# Designing a minibinder against nucleoid-associated protein CFH44_00149

The target was nucleoid-associated protein CFH44_00149 from Pseudomonadota.

Target sequence: MVGMGDMMGMMKKAKQMQKDMEKMQKDLEKVEMSSTIADMVTVTVSGKGDMKALKIEDSAMADKETLEDMILAAFNDAKDKANAHTEAEMKKITGGINIPGF

Starting binder: SLQDLLRDFNRDAKAIIAKMQEVLDAYEATSSGVTRRQLERDFMALLDQFGGALRVFMRGFNEVRREARNS

Folding the sequences together gives this model.
Amino acid sequence: MVGMGDMMGMMKKAKQMQKDMEKMQKDLEKVEMSSTIADMVTVTVSGKGDMKALKIEDSAMADKETLEDMILAAFNDAKDKANAHTEAEMKKITGGINIPGF
Amino acid sequence: SLQDLLRDFNRDAKAIIAKMQEVLDAYEATSSGVTRRQLERDFMALLDQFGGALRVFMRGFNEVRREARNS
């Protein structure tokens, strides 16, 4: 059997957790991560991993196959950065969980 | 995806918390001991549902993290 004060405290903790997760959801939509390969190709991805921008310097245009490889590398690296960022943010949210039943 | 996991958790958690608030409001509005004991049980069931939603999220998040490390 629980009392009113206990139930209110549990709900407050659940509310705070939900608010932190909602902030994370909103911030994730705004996160952008970039990676530059050889100072020639820069890819920017969103927190979802979608490509938002691709910038190619004139110096990168000399060899088509090399350019293609640099684009792939920059994209994959930017995605890795985005995943690492969101993992770190989630650890902050979940590292302090003390709600019963978790 | 992480965005899908967050969206689903936040939708479900908001609904559960809203129900928790309704239960607490009803608890304060009654003097019936029998009704209060039922409302306490209802609240604890909602807390268990919230814990379930969190466990689903955490399981999915751990899976996303594992896949990112293996790629």

Every structure and binding outcome here came from a prediction model, and none was measured.

## Helix 2 and the target's methionine-rich face

In trial 1, our calculations indicated that mutating the binder's Phe50 to Tyr and Ala68 to Ser was neutral toward complex formation. Tyr50 kept the ring's packing against target Ala14, Met17 and Phe102 and hydrogen-bonded to the Ala14 backbone, while Ser68 bonded to target Asn83. Such bonds may only repay the cost of displacing water. The starting design remained the baseline, which changed only when a trial beat it.

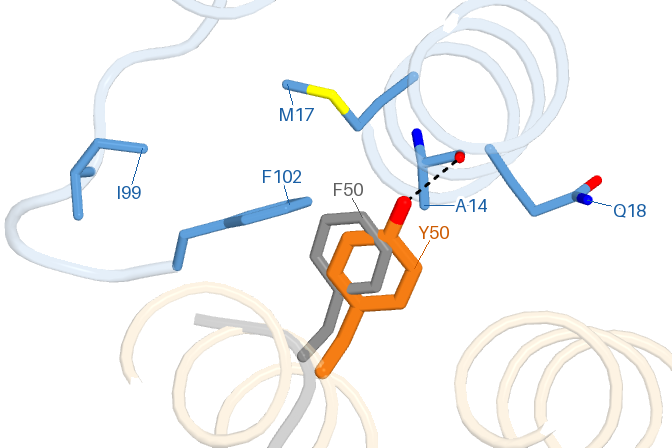
Phe50 to Tyr near target Ala14, Met17 and Phe102, with the old side chain gray, the new one orange and target residues blue. These views use one predicted model apiece and draw its polar contacts as dashes; the description keeps to bonds found in a majority of the models.

Trial 2 changed Glu28 to Gln and Leu54 to His, and the predicted outcome was an about equally stable complex. On helix 1, Gln28 rested on target Met4 as the glutamate had. On helix 2, the more polar His54 kept target Met17 but let go of Ile97 and Phe102, suggesting that those contacts were dispensable.

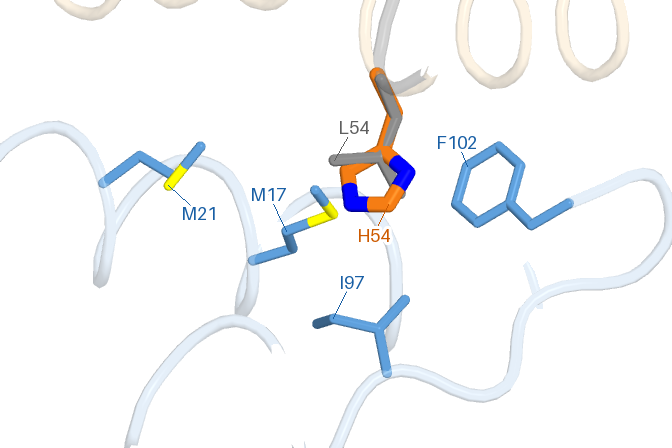
Leu54 to His beside target Met17, Ile97 and Phe102.

For trial 3, Ile17 to Tyr, Met20 to Ile, Phe57 to Leu and Arg69 to Asn, the computed call was no difference. Tyr17 traded target Ala14 and Gln18 for Met11, which Ile20 also still touched. Leu57 lost target Met90, but the binder's Met58 picked it up, perhaps compensating. Asn69 gave up the salt bridge to target Glu87 without evident cost.

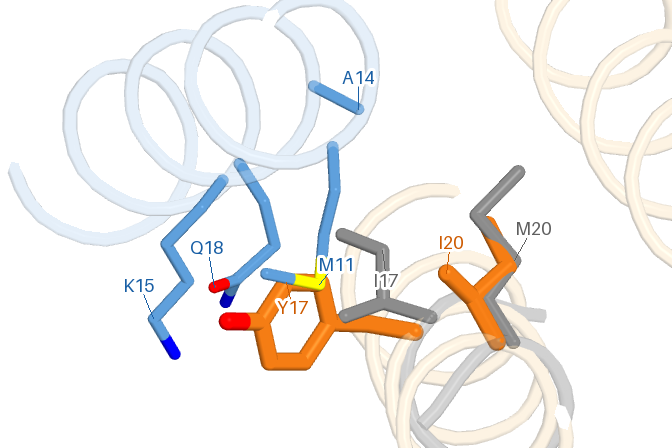
Ile17 to Tyr and Met20 to Ile with target Met11, Ala14, Lys15 and Gln18.

In trial 4, Glu28 to Ile with Glu40 to Phe appeared to have no effect on predicted binding. Ile28 stayed on target Met4, and Phe40 on Val2 and Met7. Hydrophobic side chains should suit those partners, but they found no new ones, and the binder's Leu24 and Met44 lost contacts nearby.

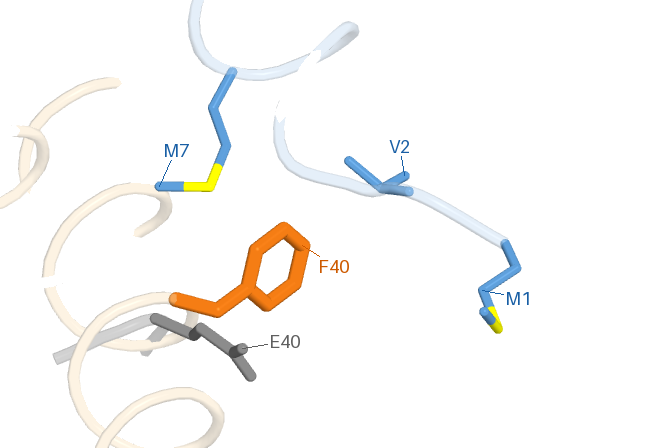
Glu40 to Phe beside target Met1, Val2 and Met7.

## Around target Met17, Met21 and Gln25

Trial 5 combined Leu6 to Val, Phe9 to Gly, Phe43 to Tyr and Leu54 to Tyr, which our calculations indicated disfavored complex formation. Val6 lost target Met21 and Met24 while reaching Leu28, and Gly9 barely grazed Met21. Tyr43 added a hydrogen bond to the target's Met7 backbone, and Tyr54 lay against Met17, Met21 and Ile99. Thinner packing on helix 1, plus a helix-weakening glycine, plausibly outweighed those additions.

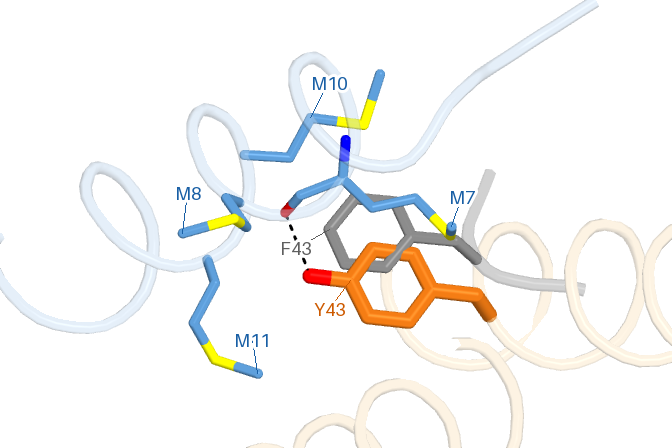
Phe43 to Tyr among target Met7, Met8, Met10 and Met11.

The predicted outcome of trial 6, Leu54 to Glu with Phe61 to Thr, was an essentially unchanged complex. Glu54 packed against target Met17 and Ile99, presumably through its methylene groups. The small Thr61 lost Glu87 and only brushed Met90, but the binder's Arg65 moved onto Met90 and Phe57 reached Ile93, which may have covered the loss.

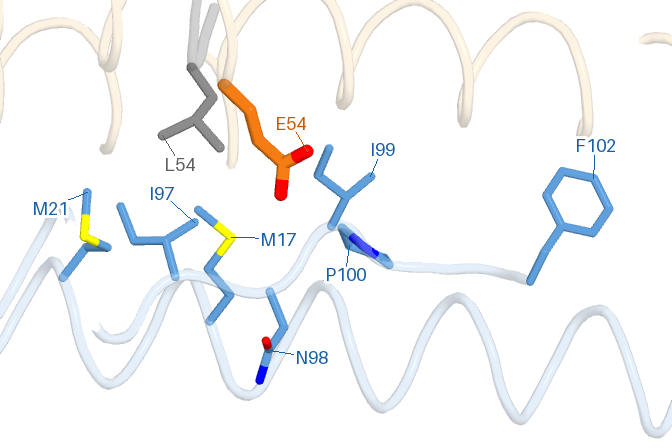
Leu54 to Glu with target Met17, Met21 and the loop containing Ile97, Ile99 and Phe102.

Trial 7 brought Asn10 to Arg, Tyr27 to Leu, Leu54 to Ile and Ala68 to Pro, and the computed call was worse. Asn10 had hydrogen-bonded to target Gln25 and the Met21 backbone, whereas Arg10 merely leaned on Glu22. The binder's Lys14 lost its salt bridge to that glutamate, perhaps displaced by the new positive charge. Leu27 kept its contacts, Ile54 held only target Met17, and proline could have disturbed helix 2, so the cause stayed uncertain.

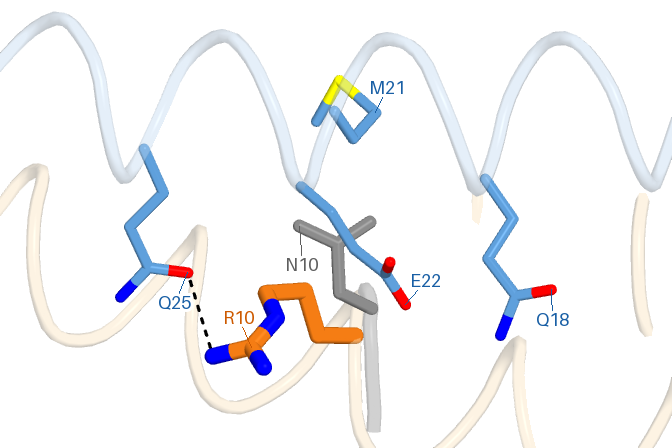
Asn10 to Arg facing target Gln18, Met21, Glu22 and Gln25.

In trial 8, Met20 to Asn, Glu28 to Leu, Gly51 to Ser and Leu54 to Phe appeared to leave predicted binding where it was. Asn20 and Leu28 retained target Met11 and Met4, respectively, and Ser51 hardly touched the target. Phe54 exchanged Ile97 and Phe102 for Thr94 and Ile99 while keeping Met17, another sign that this site tolerated quite different side chains.

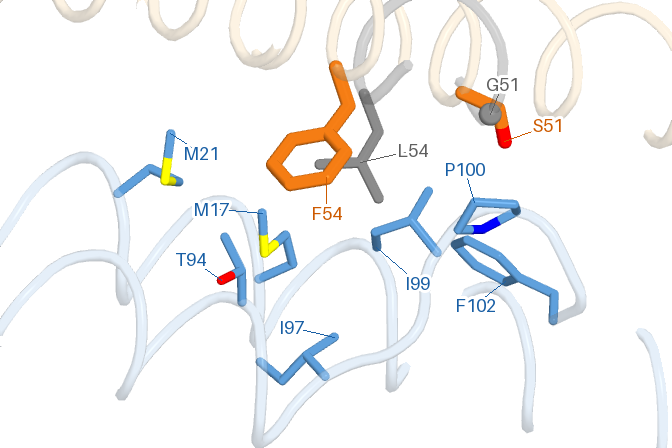
Leu54 to Phe and Gly51 to Ser near target Met17, Thr94, Ile99 and Phe102.

For trial 9, our calculations indicated that Asn10 to Val with Arg65 to Met favored complex formation. Val10 gave up the asparagine's hydrogen bonds but still packed against target Met21 and Glu22. On helix 2, Met65 replaced a salt bridge to target Glu87 with packing on Thr86 and Glu87, while the binder's Met58 reached Met90 and Phe61 reached Thr86. Nonpolar side chains are cheaper to bury, which may explain the gain, though neither mutation was tested alone. This design became the baseline.

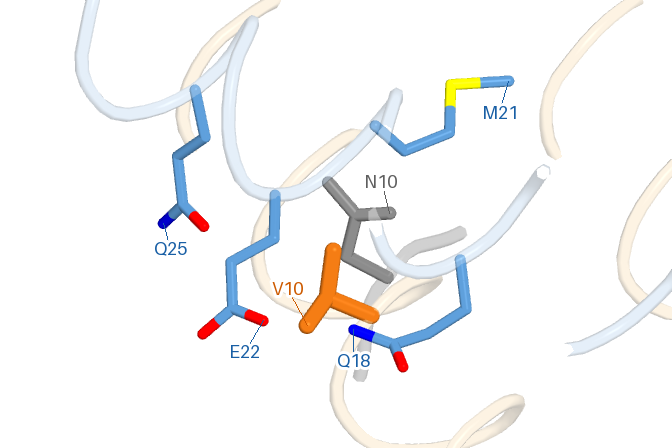
Asn10 to Val with target Gln18, Met21, Glu22 and Gln25.

## The hydrophobic face of both binder helices

Trial 10 made Leu6 to Ala, Ile17 to Lys, Leu47 to Asn and Phe50 to Leu, and the predicted outcome was a strongly destabilized complex. Ala6 no longer reached target Met21 or Met24, Asn47 nearly lost Met10 and left Ile99, and Leu50 dropped Phe102. Lys17 hydrogen-bonded to target Gln18 but put a positive charge beside Lys15. Stripping hydrophobic contact from several places at once was the likeliest problem.

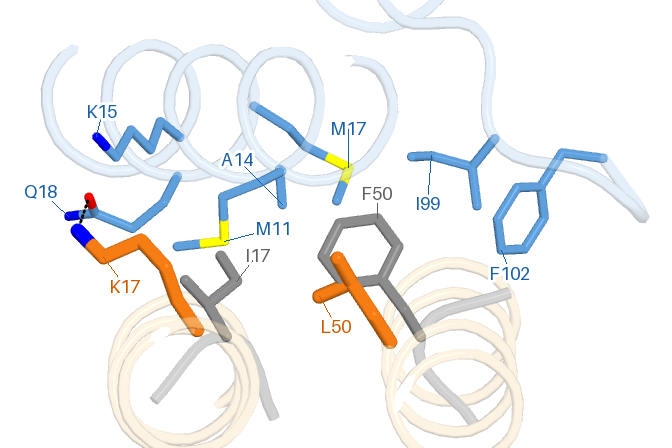
Ile17 to Lys and Phe50 to Leu around target Lys15, Met17, Gln18 and Phe102.

For trial 11, Gln21 to Tyr, Phe50 to Ser, Met65 to Asn and Ala68 to Tyr, the computed call was worse. Tyr21 stayed on target Met11. Ser50 bonded to the target's Gly101 backbone but abandoned Ala14 and Met17. Asn65 lost Thr86, and the contacts that the binder's Met58 and Phe61 had gained in trial 9 disappeared. A new hydrogen bond from Tyr68 to target Asp80 apparently could not replace that packing.

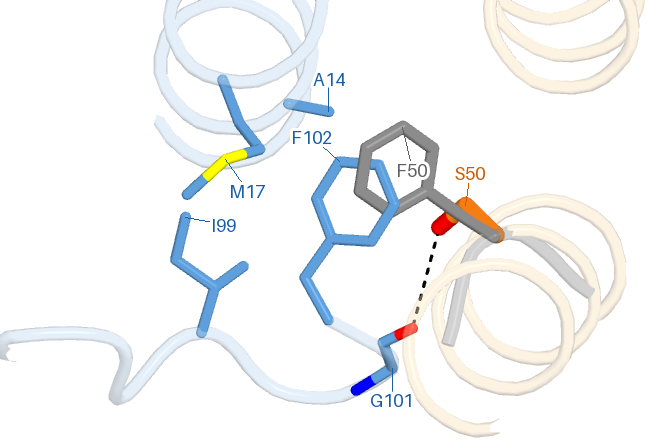
Phe50 to Ser with target Ala14, Met17, Gly101 and Phe102.

In trial 12, Leu6 to Lys, Arg7 to His, Phe50 to Leu and Phe57 to Leu appeared to impair predicted binding severely. Lys6 and Leu57 both lost target Met21, Leu50 kept only Met17, and His7 remained peripheral. Leu57 had been tolerated in trial 3, so the damage probably involved the charge at position 6 or the accumulated loss of packing.

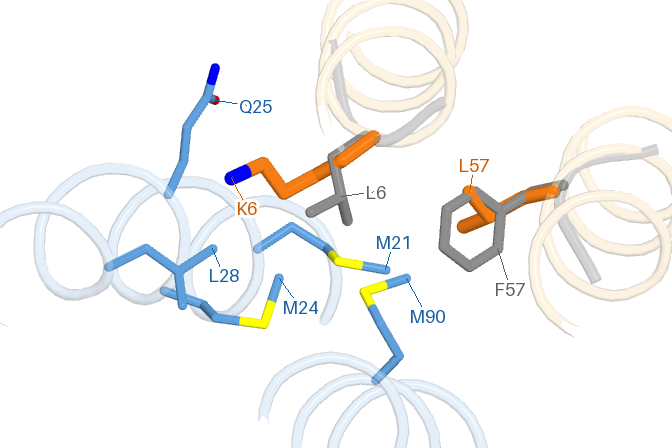
Leu6 to Lys and Phe57 to Leu near target Met21, Met24, Leu28 and Met90, with the old binder overlaid on the new pose.

In trial 13, our calculations indicated that Arg7 to Asn with Phe61 to Val disfavored complex formation. Asn7 gained a hydrogen bond to target Gln25. Val61 kept Met90 but lost Thr86 and Glu87, and the binder's Phe57 and Met58 slipped off Met90. Since Thr61 had been tolerated in trial 6, the ring's value may have depended on whether its neighbors could compensate.

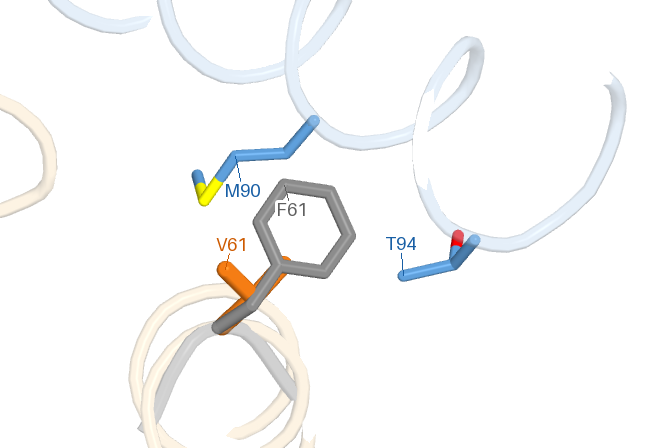
Phe61 to Val beside target Met90 and Thr94, with the old binder overlaid on the new pose.

## Along helix 1 and the edges of the interface

The predicted outcome of trial 14, Gln3 to Glu, Ala13 to Leu, Lys14 to Glu and Phe50 to Val, was little change in complex stability. Glu3 formed a salt bridge with target Lys48 but sat near the like-charged Glu29, and Glu14 forfeited the bridge to Glu22. Val50 made only faint contact, yet Leu13 reached target Met17 and may have filled in for the missing ring.

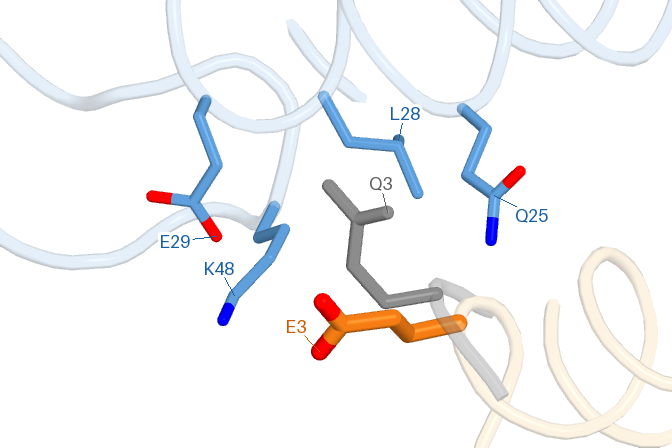
Gln3 to Glu among target Gln25, Leu28, Glu29 and Lys48.

Trial 15 introduced Leu6 to Met, Phe9 to Ile, Leu24 to His and Glu28 to Tyr, and the computed call was worse. The binder shifted on the target. Met6 touched only Leu28, and Ile9 left Met17 and Met21 for Phe102. His24 lost target Met4, which Tyr28 now covered. Losing hold of Met21 may have mattered, but the shift made individual effects hard to separate.

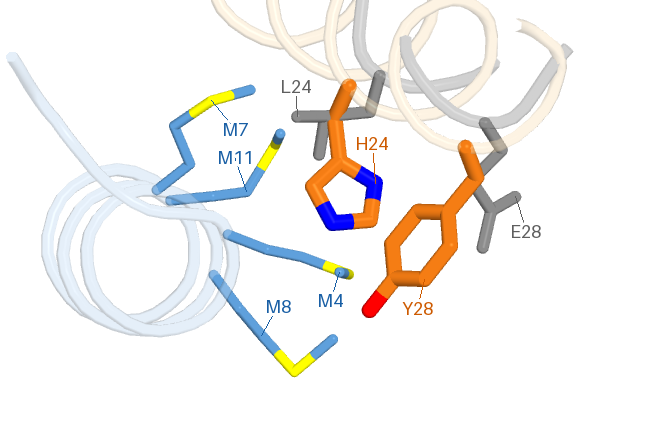
Leu24 to His and Glu28 to Tyr near target Met4, Met7, Met8 and Met11, with the old binder overlaid on the new pose.

In trial 16, Ile17 to Leu with Leu24 to Val appeared to make no difference to predicted binding. Leu17 kept target Ala14, Lys15 and Gln18, and the shorter Val24 lost only Met7. Flexible methionines can adjust to similar hydrophobic shapes, which would fit this tolerance.

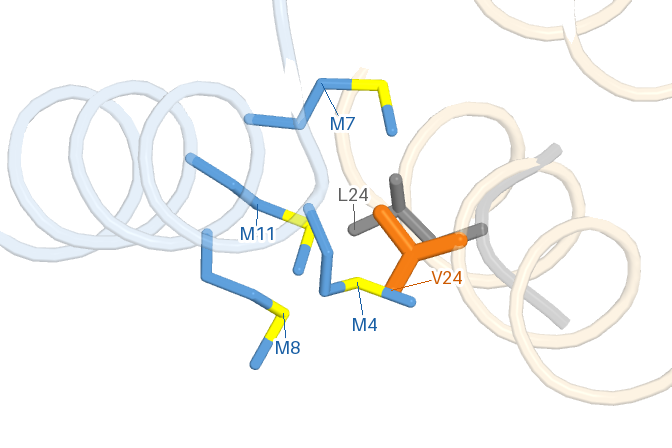
Leu24 to Val against target Met4, Met7, Met8 and Met11.

Trial 17 combined Ile17 to Gln, Gln21 to Asp, Phe43 to Leu and Asp48 to Met, which our calculations indicated favored complex formation. Gln17 hydrogen-bonded to the target's Ala14 backbone while still packing on Lys15 and Gln18, and Asp21 traded Met11 contact for a salt bridge to Lys15. Leu43 swapped target Met10 for Met4. Asp48 had lacked a steady partner, but Met48 packed on target Pro100, as did the binder's Met44. Matching polar groups to the lysine's surroundings and nonpolar ones to the loop may both have helped. All four were carried into the new baseline.

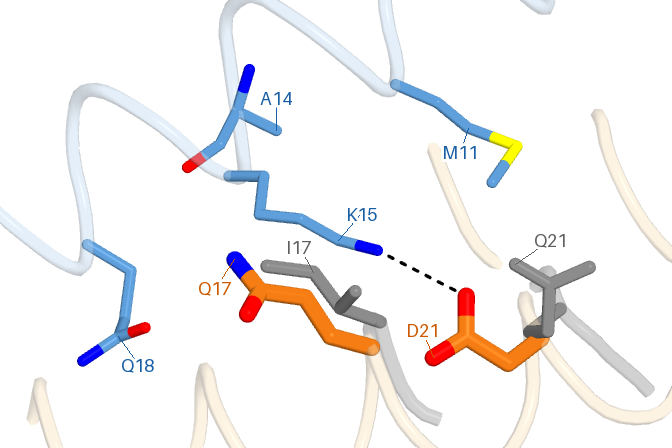
Ile17 to Gln and Gln21 to Asp with target Met11, Ala14, Lys15 and Gln18.

For trial 18, Leu6 to Met, Tyr27 to Lys, Glu40 to Asp and Arg55 to Glu, the predicted outcome was a less stable complex. Met6 kept all of the leucine's partners and added target Leu28, and Asp40 stayed on Met7. However, Lys27 lost target Met4, Glu55 lost the hydrogen bond to the Gly101 backbone, and the bridge from the binder's Asp21 to Lys15 disappeared. Those losses seemed the likelier explanation.

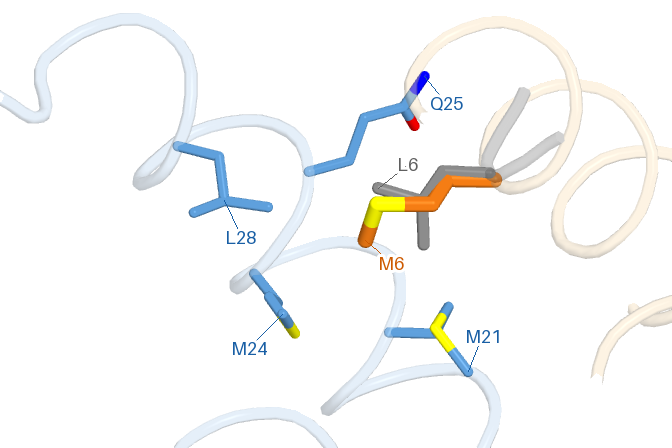
Leu6 to Met with target Met21, Met24, Gln25 and Leu28.

## The whole interface

The best design came from trial 17 and carried Val10, Gln17, Asp21, Leu43, Met48 and Met65. It was predicted to bind far better than the starting binder, with a confidently modelled interface.

Final binder: SLQDLLRDFVRDAKAIQAKMDEVLDAYEATSSGVTRRQLERDLMALLMQFGGALRVFMRGFNEVMREARNS

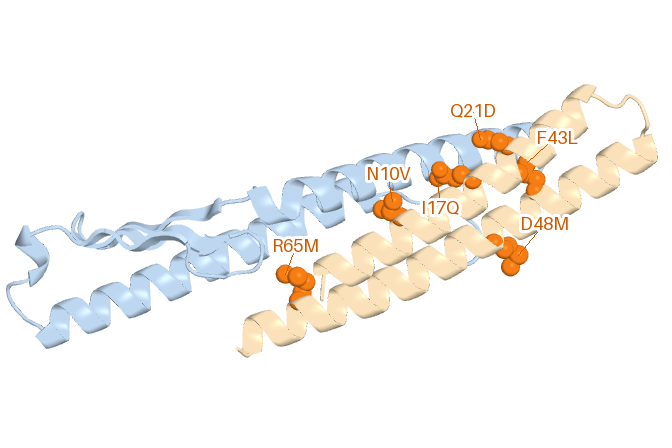
The final complex, with the target pale blue, the binder pale orange and side chains that differ from the start as orange spheres.

The predictions favored broad hydrophobic cover of the target's methionines. Binder Leu6, Phe9, Val10 and Phe57 surrounded Met21, while Leu24, Leu43 and Leu47 covered the stretch from Met4 to Met11. Phe50 lay on Met17, Met44 and Met48 on Pro100, and Met58, Phe61 and Met65 along the helix bearing Thr86 and Met90. Binder positions 28 and 54 were comparatively permissive.

Polar side chains fitted where they had a specific target partner: Gln17 with the Ala14 backbone, Asp21 with Lys15, and Arg55 with the Gly101 backbone. Extra hydrogen bonds did not reliably help. The predictions argued against replacing Leu6 or Phe9, and against shrinking Phe50 or Phe61 unless a neighbor took over the packing. Because every trial combined mutations, these preferences were better supported as a pattern than for any single position.